# Mutating a minibinder against an ASCH domain protein

The starting design is a 69-residue minibinder that lays its β-strands against an ASCH domain-containing protein from Eubacteriales. Every structure and binding effect described here is computed, and none has been measured.

Target: MDGLIIKKKWLDLIVNGKKTIEIRGSDTKKEGEKIYLLESGTHKIVATAVISATYPISCSDWSEEREEHCVDISYSDLKKRYKTPYAWVLSDVTPIKDIWYYKHPQGAVIWVKNVEVVNKN

Starting design: RDFFSDVIRYRRDGKTVIAHIIRKRDSPEFILPVDLREGGRYPLVFYGRFPSYEEALAAAERHIEEILR

In silico complex, binder last:
């Protein structure tokens, strides 16, 4: 099962149910797949989720979906970061109650393929 | 075939049903994930593949009726 690396700030919002749309600079082929949510910098496996939809997010979508993506910048500023920003909808977010860690591959920034769980407490 | 996306939202009594109708670039199919947002939860309550937009939309409307009944 693959894992998506997310900064703690955004991951906390996802796990508590406030943020349901993750914003990325590209599409993914992992729609419908169950994935791990991985905390950047700590090597923690925090939850499982499903990417239920991905789409290029428009200016009107950006405004309409603020409650879901939780990103407090203008669409103009978003376009400065990403030539084509994508919405990745995260559904079925299920927190892992135990403390789990994964082996972080050198150079992984976005995805860890075939997450190896190395410590469950 | 170009990318297609449509998002359909229905809100009733603190529930929000969100249906995405999506066709990826060069895909022959429309996908239909249906999500329910309720009480800080976001379960995926349906996922389907359809050969046309119209079939995906009909399925979306059926699931929305079932969820919001």
């Amino acid at each position: 099962m693959d894992g998506l690396i997310i900064k703690k700030k955004w991951l906390d919002l996802i796990v508590n149910g406030k943020k349901t749309i993750e914003i990325r600079g590209s599409d993914t082929k992992k729609e419908g797949e169950k994935i791990y949510l991985l905390e950047s910098g700590t090597h923690k496996i925090v939850a499982t989720a499903v990417i239920s939809a991905t789409y290029p997010i428009s200016c009107s979508d950006w405004s309409e979906e603020r409650e879901e993506h939780c990103v407090d910048i203008s669409y103009s500023d978003l376009k400065k970061r990403y030539k084509t920003p994508y919405a990745w909808v995260l559904s079925d977010v299920t927190p892992i109650k135990d403390i789990w860690y994964y082996k972080h591959p050198q150079g992984a920034v976005i995805w860890v393929k075939n997450v190896e769980v190395v410590n469950k407490n | 075939r170009d990318f297609f996306s449509d998002v359909i939202r229905y809100r009733r009594d603190g529930k929000t049903v969100i249906a995405h109708i999506i066709r990826k670039r060069d895909s022959p199919e429309f996908i239909l994930p249906v999500d329910l947002r309720e009480g800080g939860r976001y379960p995926l309550v349906f996922y389907g593949r359809f050969p046309s937009y119209e079939e995906a939309l009909a399925a979306a409307e059926r699931h929305i009726e079932e969820i919001l009944r």

Binder Phe3, His20, Ile22 and Pro33 cover the target strand from Ser52 to Pro56, while binder Tyr42 and Leu44 hydrogen-bond through their backbones to target Asp92. Around them, binder Arg9, Lys24 and Arg37 pair with acidic target side chains. Each variant is compared with the template, the best design so far.

## Tyr42Glu and Leu44Tyr

Q: What follows from these two mutations in the binder's fourth strand?

A: Computed binding goes down. Tyr42 lay against target Thr20, Val89 and Ser91, and Leu44 against target Ser52. The variant cannot be placed reliably, but a negative charge near target Asp92 or a bulkier residue 44 may be unwelcome.

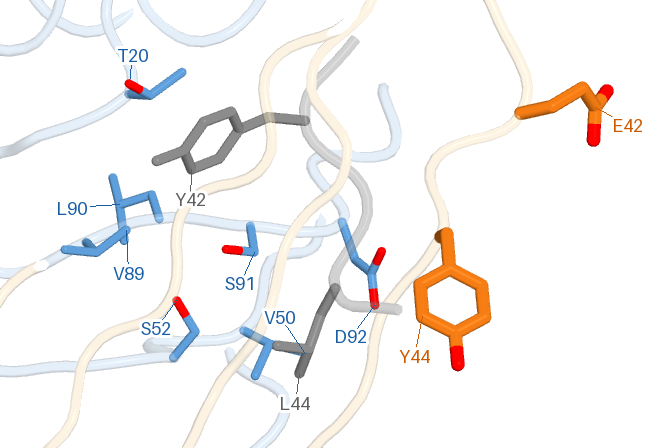
Tyr42Glu and Leu44Tyr overlaid on the template's pose near target Ser52, Val89 and Asp92, with old side chains gray, new ones orange and target residues blue. Only one of the repeated predictions is pictured each time, with dashes for its possible hydrogen bonds; the text follows the consensus of the predictions, so the two can differ.

## Ile18Arg and Lys24Glu

Q: How does the binder take a new charge in strand 2 and a reversed one in a loop?

A: Computed binding falls. Ile18 only grazed the target, whereas Lys24 formed salt bridges with target Asp27 and Glu31. Glutamate would probably repel both, though the variant's position is uncertain.

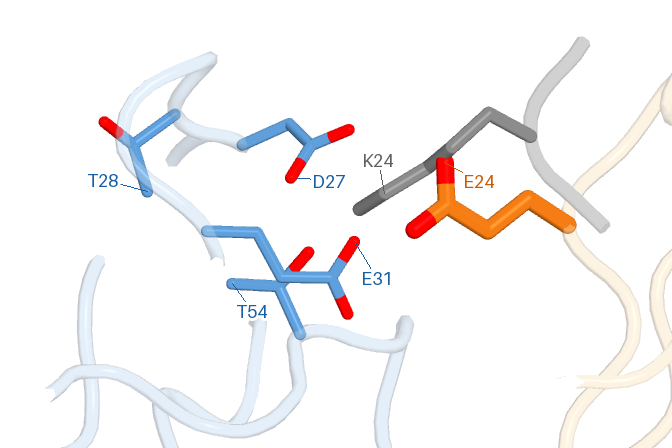
Lys24Glu beside target Asp27, Glu31 and Thr54.

## Tyr42Glu and Tyr47Asn

Q: What if both tyrosines of strand 4 become smaller, polar residues?

A: Computed binding drops sharply. The mutations remove the rings that met target Val89 and Gly32, respectively. With no dependable model of the complex, their effects cannot be separated.

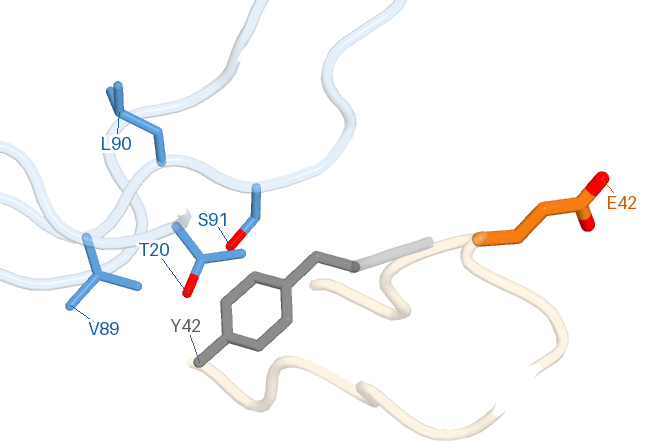
Tyr42Glu overlaid on the template's pose near target Thr20, Val89 and Ser91.

## Arg11His and Tyr47Glu

Q: What about histidine in strand 1 with glutamate in strand 4?

A: Computed binding goes down. Arg11 had no lasting target contact, so suspicion falls on position 47, where an acid replaces the ring near target Gly32 and Glu31. The new arrangement is too uncertain to confirm this.

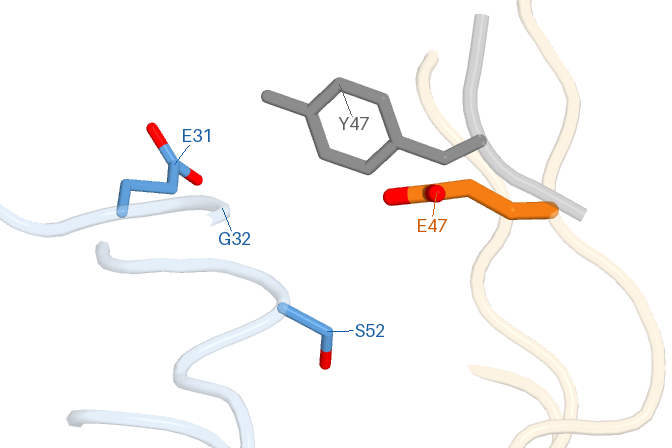
Tyr47Glu near target Glu31, Gly32 and Ser52.

## Arg37Lys and Tyr47Lys

Q: How do lysines fare in strands 3 and 4?

A: They lower computed binding, and the docking is unreliable. Arg37 paired with target Glu67 and Glu68, which the shorter lysine may reach less easily. Position 47 also loses its flat ring, so either mutation could be responsible.

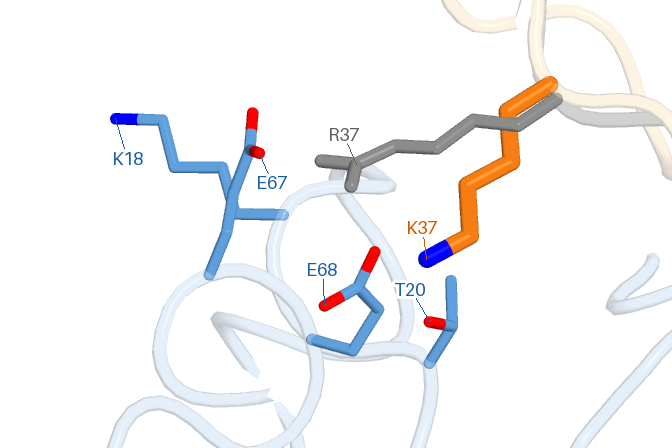
Arg37Lys overlaid on the template's pose near target Glu67 and Glu68.

## Phe3Leu and Leu44Val

Q: What happens when two hydrophobic side chains shrink?

A: Computed binding declines. Loop residue Phe3 rested on target Tyr55 and Pro56, and Leu44 on target Ser52. Smaller replacements may cover them less well, although no trustworthy pose emerges.

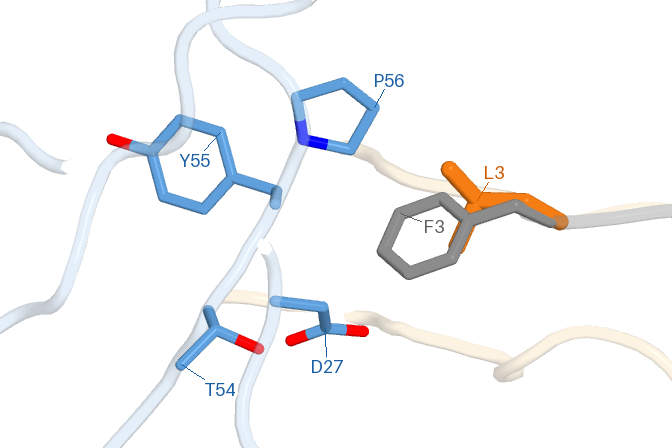
Phe3Leu overlaid on the template's pose near target Tyr55 and Pro56.

## Ser5Arg and Tyr47Phe

Q: What comes of arginine in strand 1 and one less hydroxyl in strand 4?

A: Computed binding rises greatly, and this variant becomes the template. Ser5 only brushed target Tyr55. Arg5 lies along that ring, hydrogen-bonds to it and forms salt bridges with target Asp61 and Glu65, while binder Arg9 gives up target Glu64. Phe47 keeps the contact with target Gly32 and adds Glu31. Both mutations may contribute.

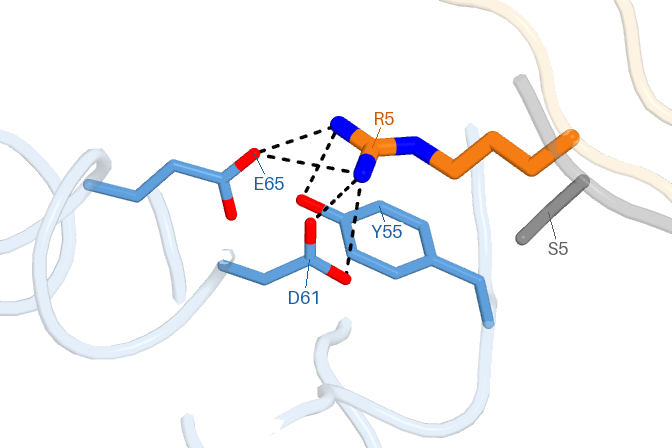
Ser5Arg with target Tyr55, Asp61 and Glu65.

## His20Tyr

Q: How does a larger ring do in strand 2?

A: Computed binding goes down steeply. His20 touched target Ala53 and Tyr55, whereas tyrosine trades Ala53 for Val89. The hydrogen bonds from binder Arg5 to target Tyr55 and binder Asp35 to target Ser52 disappear, suggesting that the extra bulk disturbs its neighbors.

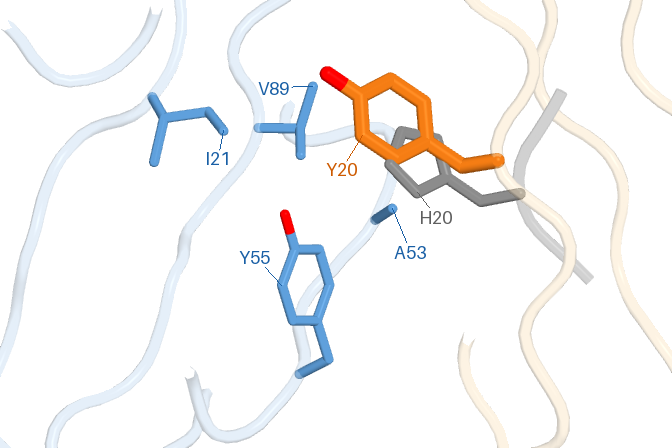
His20Tyr among target Ala53, Tyr55 and Val89.

## Lys24Arg and Leu44Val

Q: What do these two conservative swaps do?

A: They bring a large fall in computed binding. Arg24 keeps target Asp27 and Thr54 but loses Glu31 and Thr28. Val44 leaves target Val50 and Ser52 for Thr20 and Ser91, and binder Tyr42 loses its backbone bond to target Asp92. Strand 4 appears to shift.

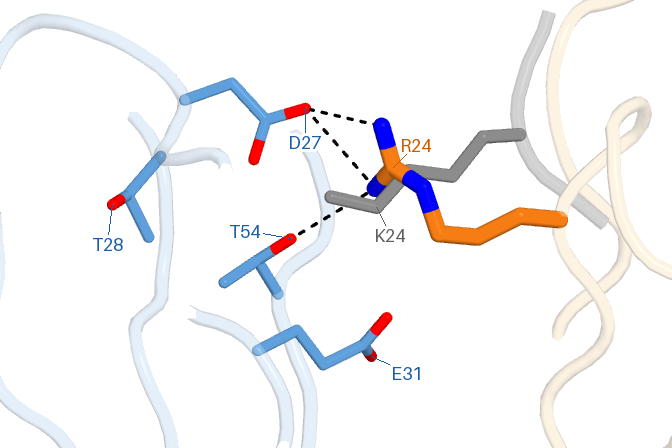
Lys24Arg near target Asp27, Thr28, Glu31 and Thr54.

## Ile22Tyr and Phe47Tyr

Q: What is the effect of tyrosines in strands 2 and 4?

A: Computed binding is much lower. Tyr22 retains target Ala53 and bonds to the backbone of Ser52, while Tyr47 exchanges target Glu31 for Ser52. Binder Asp35 loses its bond to that serine, perhaps through crowding.

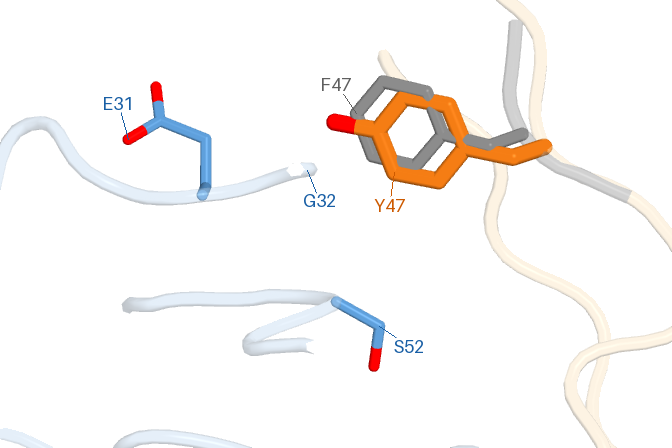
Phe47Tyr near target Glu31, Gly32 and Ser52.

## Arg5Ser and Lys24Arg

Q: What if serine returns to position 5 while the loop lysine becomes arginine?

A: Computed binding falls a long way. Ser5 still touches target Tyr55, but the hydrogen bond and the salt bridges to target Asp61 and Glu65 are gone. Arg24 preserves the lysine's polar partners here, making position 5 the likelier cause.

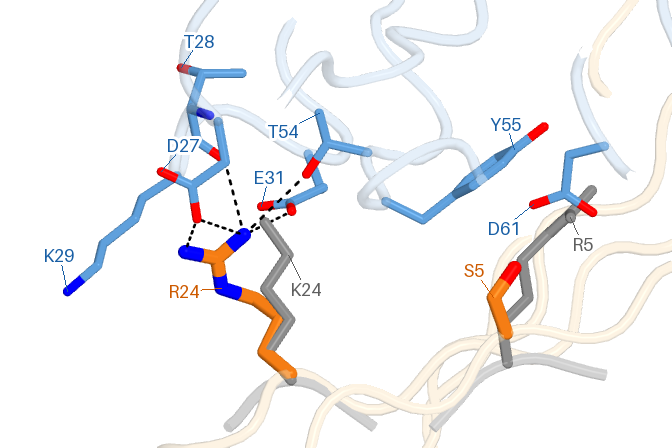
Lys24Arg and Arg5Ser with target Asp27, Glu31, Tyr55 and Asp61.

## Pro43Thr

Q: What does replacing the proline in strand 4 do?

A: Computed binding goes up, and Thr43 joins the template. Like proline, it makes only glancing contact near target Asp92, so the contacts do not explain the gain. Threonine generally suits β-strands better, which may help.

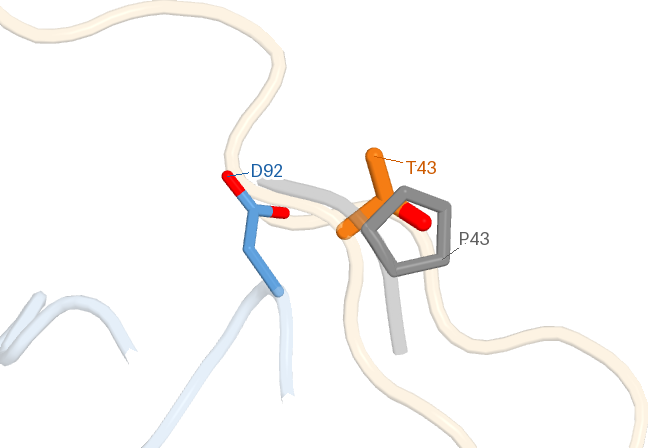
Pro43Thr beside target Asp92.

## Pro33Ser and Tyr42Ala

Q: How do small residues fare in strands 3 and 4?

A: Computed binding rises, and both mutations are carried forward. Ser33 gives up proline's contact with target Ala53 but hydrogen-bonds to the backbone of target Ser52. Ala42 loses the ring's contacts, keeps the backbone pairing with target Asp92 and adds a bond to Ser91. Neither can be credited alone, but the ring proves dispensable here, so Glu42's charge may have been the earlier difficulty.

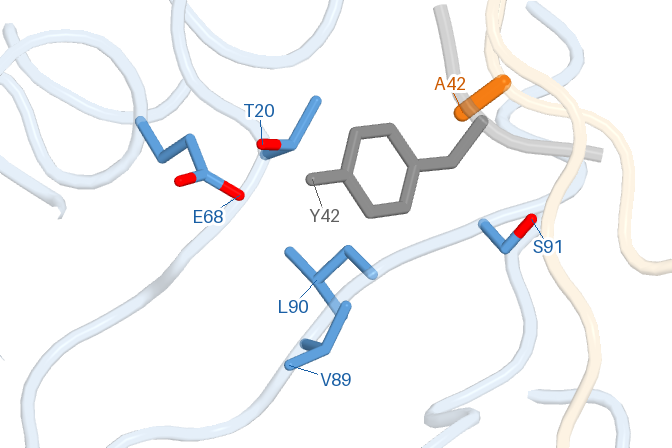
Tyr42Ala near target Thr20, Val89 and Ser91.

## Arg5Lys and Arg9Lys

Q: What changes when two arginines in strand 1 become lysines?

A: Computed binding holds about level, and the template stays. Lys5 keeps target Tyr55 and Asp61, though not Glu65 or the hydrogen bond. Lys9 loses the salt bridges to target Glu65 and Glu68. A long, positive residue 5 may supply most of what matters here.

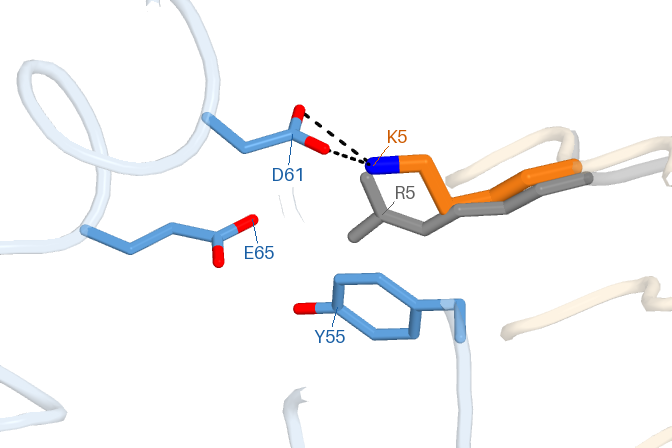
Arg5Lys with target Tyr55, Asp61 and Glu65.

## Ile22Tyr

Q: What does this strand 2 mutation do alone?

A: Computed binding hardly moves, so Ile22 remains. Tyrosine keeps target Ala53 and trades contact with Tyr55 for a bond to the Ser52 backbone. This points to Phe47Tyr, or the combination, in the earlier loss, although the template has since changed.

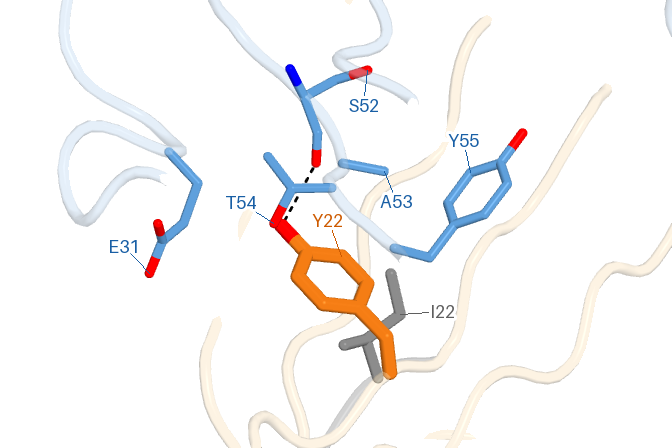
Ile22Tyr near target Ser52, Ala53 and Tyr55.

## Arg5Pro

Q: How does proline do in strand 1?

A: Computed binding drops heavily. Pro5 scarcely reaches target Tyr55 and cannot pair with Asp61 or Glu65. Binder Ala42 and Leu44 also lose backbone bonds to target Ser91. Both the missing charge and strand distortion could contribute.

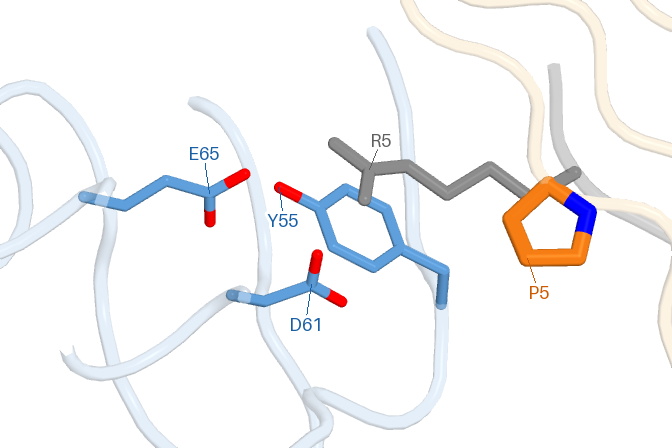
Arg5Pro near target Tyr55, Asp61 and Glu65.

## What the target wants

The best design carries Ser5Arg, Pro33Ser, Tyr42Ala, Pro43Thr and Tyr47Phe. Its interface is confidently modelled, and its computed binding is far above the start's.

Final design: RDFFRDVIRYRRDGKTVIAHIIRKRDSPEFILSVDLREGGRATLVFFGRFPSYEEALAAAERHIEEILR

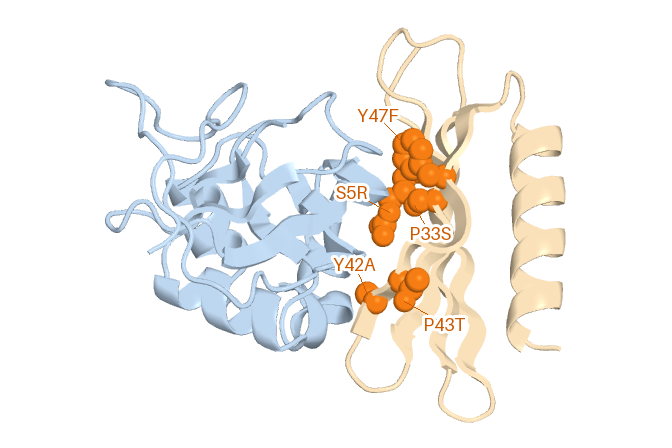
The final complex, with the target pale blue, the binder pale orange and the mutated side chains as orange spheres.

The predictions favor a long, positive side chain at binder position 5, lying along target Tyr55 and reaching Asp61. They also favor keeping binder Lys24 by target Asp27 and Glu31, and binder Arg37 by target Glu68, though neither was mutated alone.

Over the target's strands, the preferred binder has Phe3, His20 and isoleucine or tyrosine at 22, with Ser33 and Asp35 hydrogen-bonding to target Ser52. In its fourth strand, Ala42 and Leu44 bond through their backbones to target Ser91 and Asp92, Thr43 sits between them, and Phe47 covers target Glu31 and Gly32.

The clearest things to avoid are proline at binder position 5 and tyrosine at 20. On the weaker evidence of paired mutations, the predictions also disfavor serine at 5, glutamate at 24 or 42, replacing Leu44, and polar or charged residues at 47.